# Tuning an antibody Fv against a Veillonella STAS-like domain

The target is a STAS-like domain-containing protein from Veillonella, possibly just one domain of it. Its site spans helices, strands and nearby loops, mixing hydrophobic patches with charges of both signs.

Target sequence: MPLKQWRNEETVILDFSHAITATHSFLTALLADPIKILGLKSYKQIKIIGANETIRTIIDFVFDTYTN

Starting Fv: VH: EVKLEESGGGLVQPGGSMKLSCAASGFRHLRLYVDWVRQSPEKGLEWVAEIIMTIKQAATNYAESVKGRFTISRDDSRSVVYLQMNNLKPEDTGIYYCTGSFFEYWGQGTTLTVSS VL: DIVLTQSPASLAVSLGQRATISCRASESLKNGDIDYLNWFQQKAGQPPKFLIYASSNRLSGVPARFSGSGSGTDFSLIIHPVEEDDTAVYFCQQDKTDPQTFGGGTKLEIK

A model of the two together, with the target as the first chain:
């Protein structure tokens, strides 16, 4: 489902407004494959909204890891 | 705390140049994807340029009205984003904002006036 | 480019009443199941503040008296009940198709 949606140029919005914490392994499992497929487009097609500083730091690391 | 701060605006004559800075602090994602948006009474809010910055590469895009005249870039630390504006026209006049995280964070704006 | 047309250009609403602001897009903002229409508030002398994403979803910290509705090409921002603090210009914005574009704004005054 996610791969078909990404290839059809649909974007997804991930709202972290109610998340206090998330593990590195959880965020990697959620984001790594979509990021690998989309490359730099992932920054615009995976819209991260409402994440706190801790979660955003991990998300930034995951994006850097899998877009390179 | 996340903070964005623009600087470098002022008065410039048509055909002149100006360089704006956007200092970003707080978290890394904000420094990885930054937009410039300008605001004027005549045209309202107008997206100008974006930069996506990774460790190895950067991708940039521009509004058609500024393409070839404006260049967005970053410093080596990725803490500051620049907007180099050349061959300025009166219609470039406005308040310039840097913004991040899909418009969740905005600086205070810096004013550019292009007039004789 | 997608043109967003807001109406009215300005309105005055009594304290405690309902304000309704329209935004019409020149083409559908729907991509999959999502309408890529956002709403922003701008108070005098301040940058825009993000209120609502994807037509109807409030960002954290936005009061429940702000609601968004609509789909496709027709969207509304509803403020009910209107409070003194709501005096501002309200903008719609689309992020479905590059370049991102904004509506012309609607000025809300409390009479």
């Amino acid at each position: 489902m996610p791969l078909k949606q990404w290839r059809n140029e649909e974007t997804v919005i991930l709202d972290f407004s109610h998340a206090i914490t998330a593990t590195h392994s959880f965020l990697t499992a959620l984001l790594a494959d979509p990021i690998k497929i989309l490359g730099l487009k992932s920054y615009k097609q995976i819209k991260i909204i409402g994440a706190n500083e801790t979660i955003r730091t991990i998300i930034d690391f995951v994006f850097d890891t899998y877009t390179n | 705390e996340v903070k964005l701060e623009e600087s470098g605006g002022g008065l410039v004559q048509p055909g002149g140049s100006m360089k704006l800075s956007c200092a970003a602090s707080g978290f890394r994602h904000l420094r990885l994807y930054v937009d410039w948006v300008r605001q004027s009474p005549e045209k309202g809010l107008e997206w100008v340029a974006e930069i996506i910055m990774t460790i190895k590469q950067a991708a940039t895009n521009y509004a058609e009205s500024v393409k070839g005249r404006f260049t967005i870039s970053r410093d080596d630390s990725r803490s500051v984003v620049y907007l180099q504006m050349n061959n300025l026209k009166p219609e470039d006049t406005g308040i310039y904002y840097c913004t991040g995280s899909f418009f969740e964070y905005w600086g205070q704006g810096t004013t550019l006036t292009v007039s004789s | 480019d997608i043109v967003l047309t807001q109406s009215p250009a300005s309105l005055a609403v009594s304290l405690g009443q309902r304000a309704t602001i329209s935004c019409r897009a020149s083409e559908s903002l729907k991509n999959g199941d999502i309408d890529y229409l956002n709403w922003f508030q701008q108070k005098a002398g301040q940058p825009p503040k993000f209120l609502i994403y994807a037509s109807s979803n409030r960002l954290s910290g936005v009061p429940a008296r702000f609601s968004g509705s609509g789909s496709g090409t027709d969207f509304s921002l509803i403020i009910h009940p209107v409070e003194e603090d709501d005096t501002a210009v309200y903008f719609c914005q689309q992020d479905k198709t590059d370049p991102q574009t904004f509506g012309g704004g609607t000025k809300l005054e409390i009479k």

Numbering runs sequentially along each chain. Binder residues are marked heavy or light, and unmarked residues belong to the target. All structures and binding effects here are computed, and none is measured.

The helices present L40, Y43, K44, E53, R56, D60, F63 and D64, mostly to the heavy chain. The strands contribute I13, D15, K47, I48 and I49, and loops add E9 to T11, G50, T67 and N68. Each variant is built on the best design so far, called the working design, and compared with it.

## The strands and their neighbouring loops

Light Y36->L, in CDR-L1, makes the Fv more likely to bind, by the model. The tyrosine hydrogen-bonds to the side chain and backbone of T11 and rests against T11 and I13. Leucine keeps only the T11 packing, but light N31 now bonds to the T11 backbone and light I34 reaches I13. The smaller side chain may let its neighbours settle closer and take over those jobs. This becomes the working design.

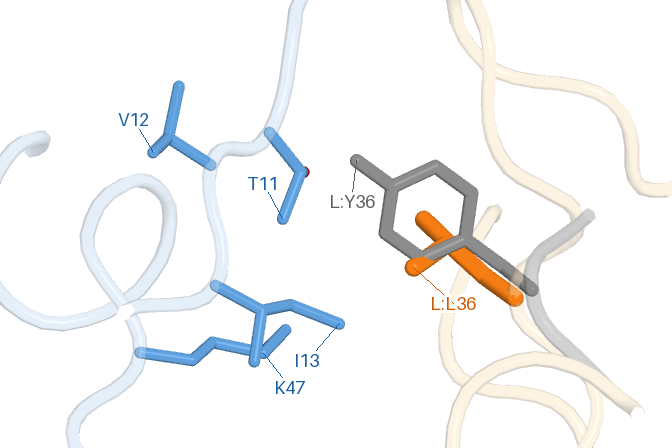
Light Y36->L beside T11, I13 and K47, with the old side chain gray, the new one orange and target residues blue. Throughout, dashed lines are the polar contacts of just the one model drawn; some don't hold up in repeat predictions, and the text doesn't count them.

Heavy T54->S with heavy F102->W raises the modelled likelihood of binding. In CDR-H3, the phenylalanine lies against K47, while tryptophan covers I13 and I49 too. A broader ring plausibly suits this hydrophobic strand surface. In CDR-H2, serine gives up threonine's packing on Y43, and heavy Q57 gains a hydrogen bond to the N68 backbone. Neither swap is tested alone, and both carry forward.

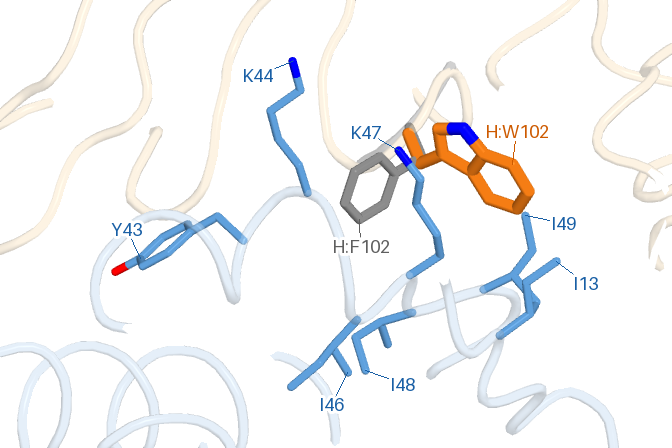
Heavy F102->W among I13, K44, K47, I48 and I49.

With light N31->D, light S60->N and light D98->Y, the predicted chance of binding stays about level. Aspartate at light 31 keeps asparagine's contacts with E10 and the T11 backbone and adds a bond to the T11 side chain. Light N60 settles against S17, which serine only grazes. Light Y98, however, loses aspartate's salt bridge to K44. Gains and losses may cancel, and the working design stays.

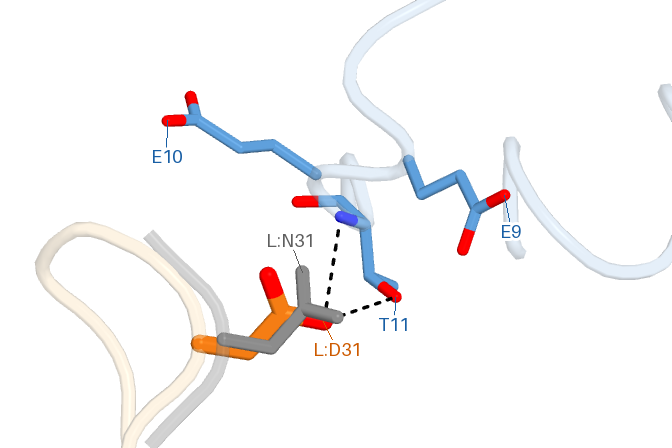
Light N31->D beside E9, E10 and T11.

## The helical face and the E9 to T11 loop

Heavy I52->F, heavy Q57->I and heavy S101->W leave the Fv about as likely to bind, by the model. Phenylalanine keeps isoleucine's contacts with L40 and Y43 but trades K44 for T67. Heavy I57 still touches L40 and N68, though it cannot make glutamine's hydrogen bond. Tryptophan leans on R56, which serine hardly reaches. The added bulk brings no net benefit and is not kept.

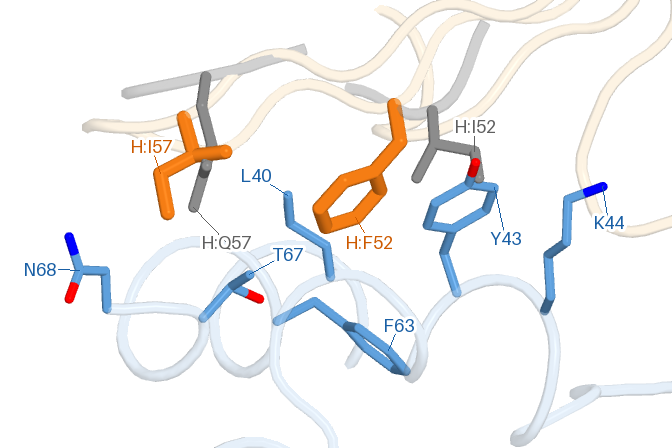
Heavy I52->F and heavy Q57->I near L40, Y43, K44, T67 and N68.

Light N31->H alone is less likely to bind, by the model. Histidine retains the E10 packing and T11 backbone bond, and adds packing on T11, so local contacts do not explain the drop. Farther off, heavy R31 shifts its salt bridge from D64 to D60 and approaches the like-charged R56. The ring may nudge the whole pose. Asparagine stays.

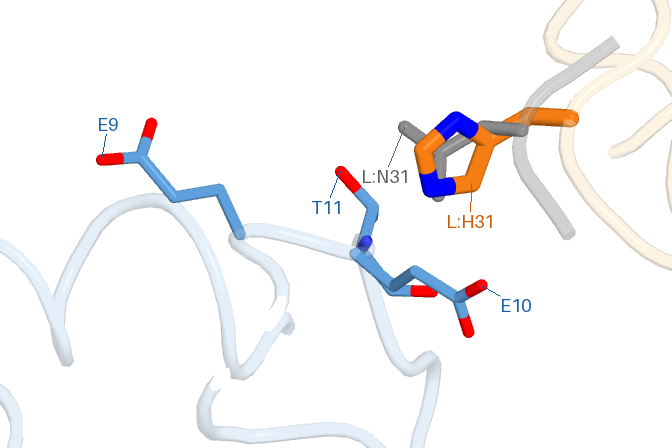
Light N31->H against E9, E10 and T11.

The model sees no real difference in binding for heavy A58->V. Alanine and valine both just brush L40, so the extra carbons seem to find little to bury. The swap is left behind.

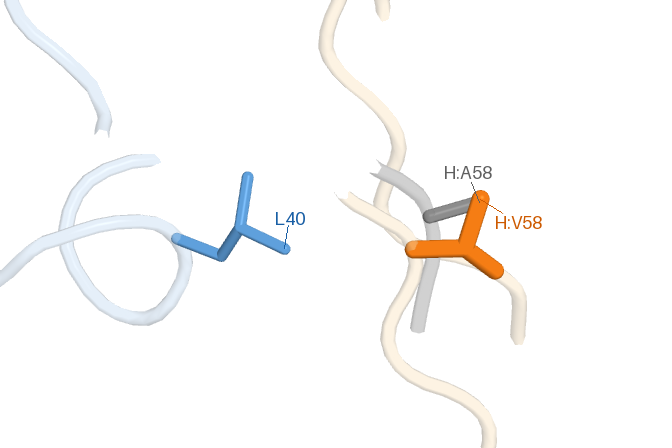
Heavy A58->V next to L40.

Heavy E50->R plus light N31->Y is far less likely to bind, by the model. The complex cannot be placed reliably, so the new contacts are unknown. In the working design, heavy E50 forms a salt bridge with K44, and arginine would replace that attraction with repulsion. Tyrosine also puts a large ring where asparagine meets E10 and T11. Either could be responsible, and neither is kept.

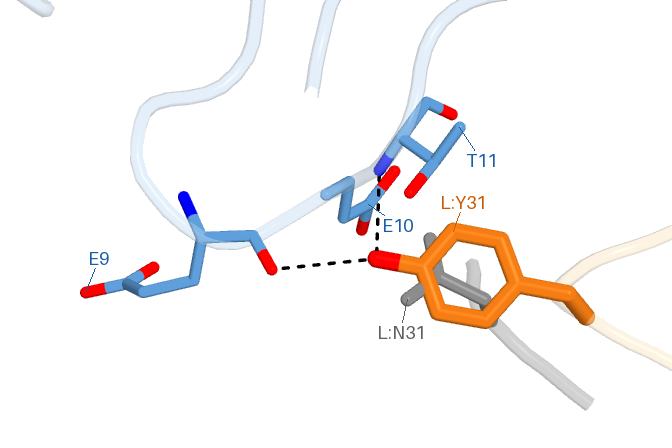
Light N31->Y with E9, E10 and T11.

Pairing heavy R31->N with light N31->Y also makes binding much less likely in the prediction. Arginine's salt bridge to D64 gives way to an asparagine that touches Y43 and D64 and bonds to the D60 backbone. The tyrosine bonds to the E9 and E10 backbone instead of that of T11, and heavy Q57 loses its bond to N68. Given the histidine result, a ring at light 31 is a reasonable suspect, though tyrosine is never tested alone. The pair is dropped.

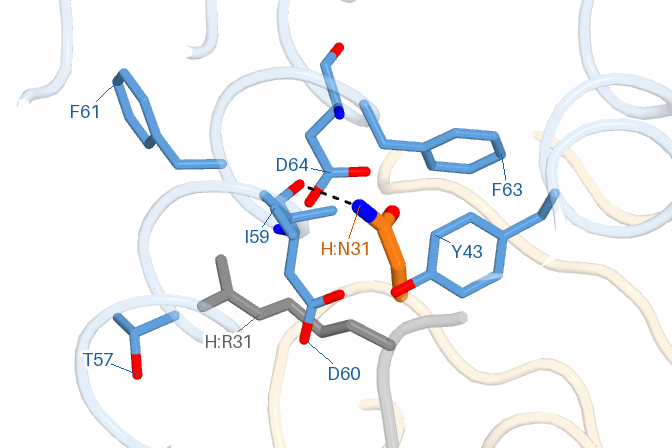
Heavy R31->N near Y43, D60, F63 and D64.

## CDR-H3 and CDR-H1 around R56 and D60

Heavy E104->F sharply lowers the modelled likelihood of binding. Glutamate lies against I49, hydrogen-bonds to the G50 backbone and pairs with R56. A phenyl ring can make neither polar interaction, and the variant yields no dependable binding geometry. This single swap suggests that the position needs a polar anchor despite its hydrophobic neighbour. Glutamate remains.

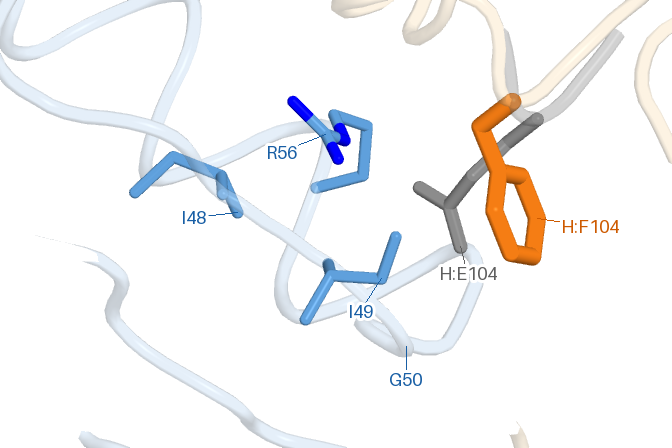
Heavy E104->F laid onto the working design's pose, with I48, I49, G50 and R56.

Heavy F27->Y and heavy Y33->T give a variant that is no more or less likely to bind, by the model. Position 27 exchanges packing on E53 for a hydrogen bond to D60 through its new hydroxyl. The short threonine loses most of tyrosine's contact with Y43. These effects may offset each other or both be small, and neither swap is adopted.

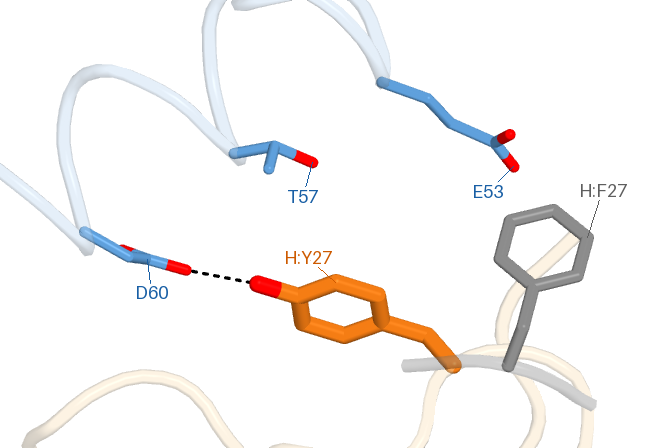
Heavy F27->Y beside E53, T57 and D60.

Binding becomes less likely, by the model, with heavy R31->F, heavy L32->S and heavy W102->N. Phenylalanine drops arginine's contacts with D60 and D64 and finds no lasting partner. Serine keeps Y43 and bonds to D60, but loses leucine's packing on D60 and F63. Asparagine only skims the strand surface that tryptophan covers. Lost hydrophobic burial is a plausible cause, although the swaps cannot be separated. All are discarded.

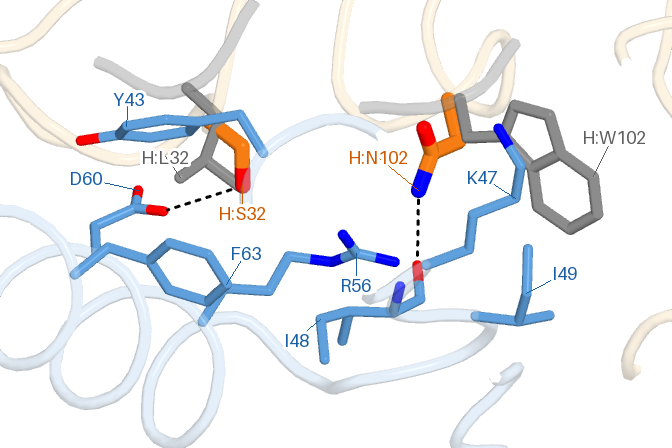
Heavy W102->N and heavy L32->S with Y43, K47, I49, D60 and F63.

The combination of heavy R31->W, heavy L32->K and heavy S101->D is more likely to bind, by the model. Tryptophan makes no persistent contact, so arginine's bridge to D64 goes. Lysine supplies that bridge from position 32, while its long carbon chain preserves leucine's packing on Y43, D60 and F63. Aspartate turns serine's glancing contact with R56 into a salt bridge, taking over from heavy E104.

Elsewhere, heavy R28 pairs with E53, and heavy S54 meets F63 and bonds to T67. Better-placed charges probably help, but no swap is isolated. The trio enters the working design.

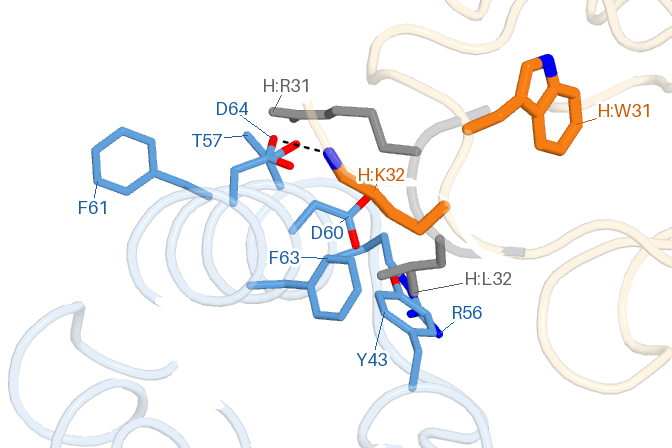
Heavy L32->K and heavy R31->W near Y43, R56, D60, F63 and D64.

## The rim, from Y43 and N68 across to E10

Heavy I52->V with heavy Q57->I is far less likely to bind, by the model. Valine touches Y43 instead of isoleucine's partners, L40 and K44. Heavy I57 keeps L40 but loses glutamine's bonds to the T67 and N68 backbone, and heavy S54 comes away from F63 and T67. The same position 57 swap was tolerated earlier alongside a larger residue at heavy 52. Shrinking that residue may therefore matter, or the current pose may depend more on glutamine. Neither swap stays.

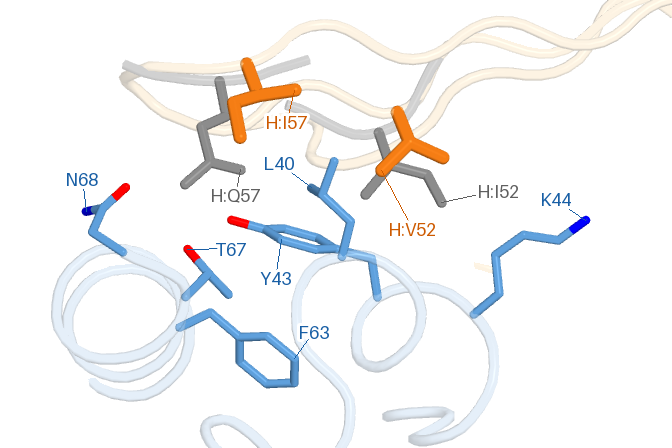
Heavy I52->V and heavy Q57->I with L40, Y43, K44, T67 and N68.

For heavy H29->K, heavy L30->V and heavy K32->S, the model makes binding less likely. Position 29 has no stable contact either way, and position 30 loses only a faint touch on D60. Serine at 32 keeps Y43 but gives up D60, F63 and the D64 salt bridge. Both variants with serine here fall back, which suggests that a longer side chain fits better. The working design is unchanged.

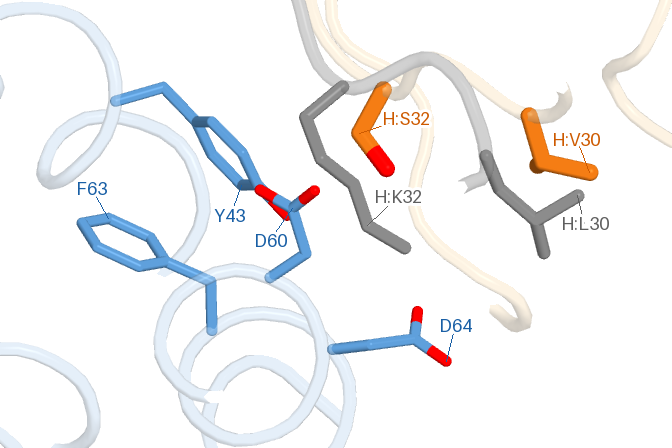
Heavy K32->S and heavy L30->V near Y43, D60, F63 and D64.

Light G32->A leaves the predicted likelihood of binding essentially unchanged. The new methyl rests on E10, which glycine scarcely reaches, but this small patch apparently adds little. Glycine is retained.

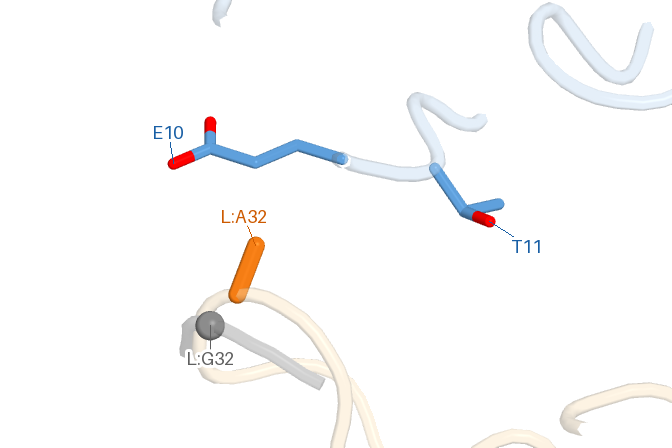
Light G32->A beside E10 and T11.

Heavy G26->S, heavy S54->P and heavy I55->E make the Fv much less likely to bind, by the model. Position 26 has no regular partner before or after. Proline loses serine's F63 contact and T67 hydrogen bond, and may constrain the loop. Glutamate loses isoleucine's packing and backbone bond to D64, possibly through charge repulsion. The bridge from heavy K32 to D64 also disappears. The set is not carried forward.

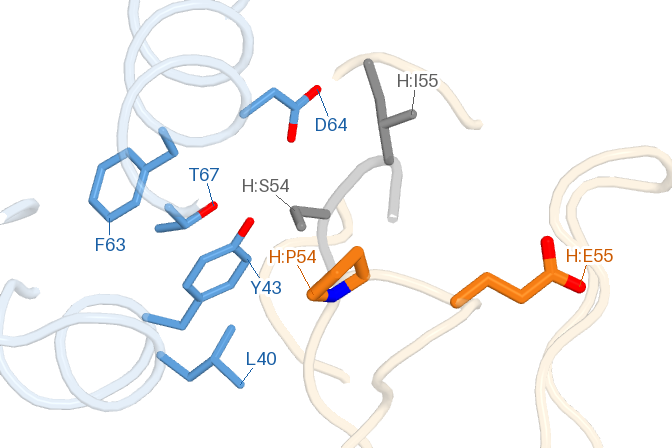
Heavy S54->P and heavy I55->E near Y43, F63, D64 and T67.

## What the target wants

The best design carries light Y36->L and heavy R31->W, L32->K, T54->S, S101->D and F102->W. By the model, it is far more likely to bind than the starting Fv, and its interface is predicted with confidence.

Final Fv: VH: EVKLEESGGGLVQPGGSMKLSCAASGFRHLWKYVDWVRQSPEKGLEWVAEIIMSIKQAATNYAESVKGRFTISRDDSRSVVYLQMNNLKPEDTGIYYCTGDWFEYWGQGTTLTVSS VL: DIVLTQSPASLAVSLGQRATISCRASESLKNGDIDLLNWFQQKAGQPPKFLIYASSNRLSGVPARFSGSGSGTDFSLIIHPVEEDDTAVYFCQQDKTDPQTFGGGTKLEIK

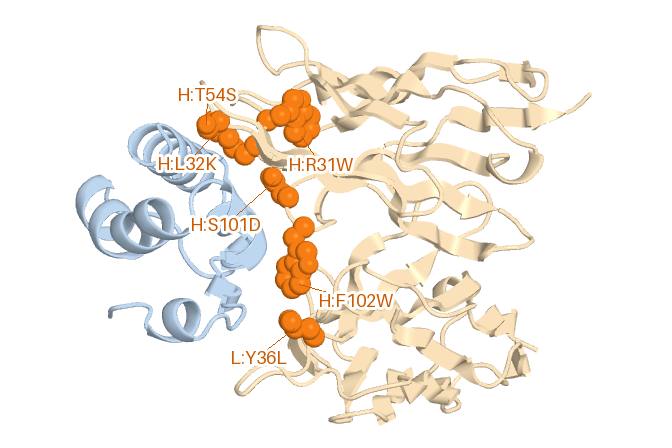
The final complex, with the target pale blue, the binder pale orange and side chains that differ from the start as orange spheres.

On the strands, the predictions favor a broad aromatic at heavy 102 over I13, K47 and I49, with light Y53 alongside bonding to D15. Heavy E104 has strong support as a polar anchor at G50. Near T11, they favor leucine over tyrosine at light 36 and a compact polar residue at light 31.

The favored design also matches charges: heavy D101 with R56, heavy R28 with E53, heavy E50 and light D98 with K44, and light D95 with K47. Heavy K32 both packs on the helices and reaches D64. CDR-H2 holds hydrophobic side chains at heavy 52 and 55, with hydrogen-bonding ones at heavy 54 and 57 facing T67 and N68.

The predictions argue against phenylalanine at heavy 104 and rings at light 31. From combined swaps only, they also discourage a positive charge at heavy 50, short side chains at heavy 32, 52 or 102, proline at heavy 54 and an acid at heavy 55.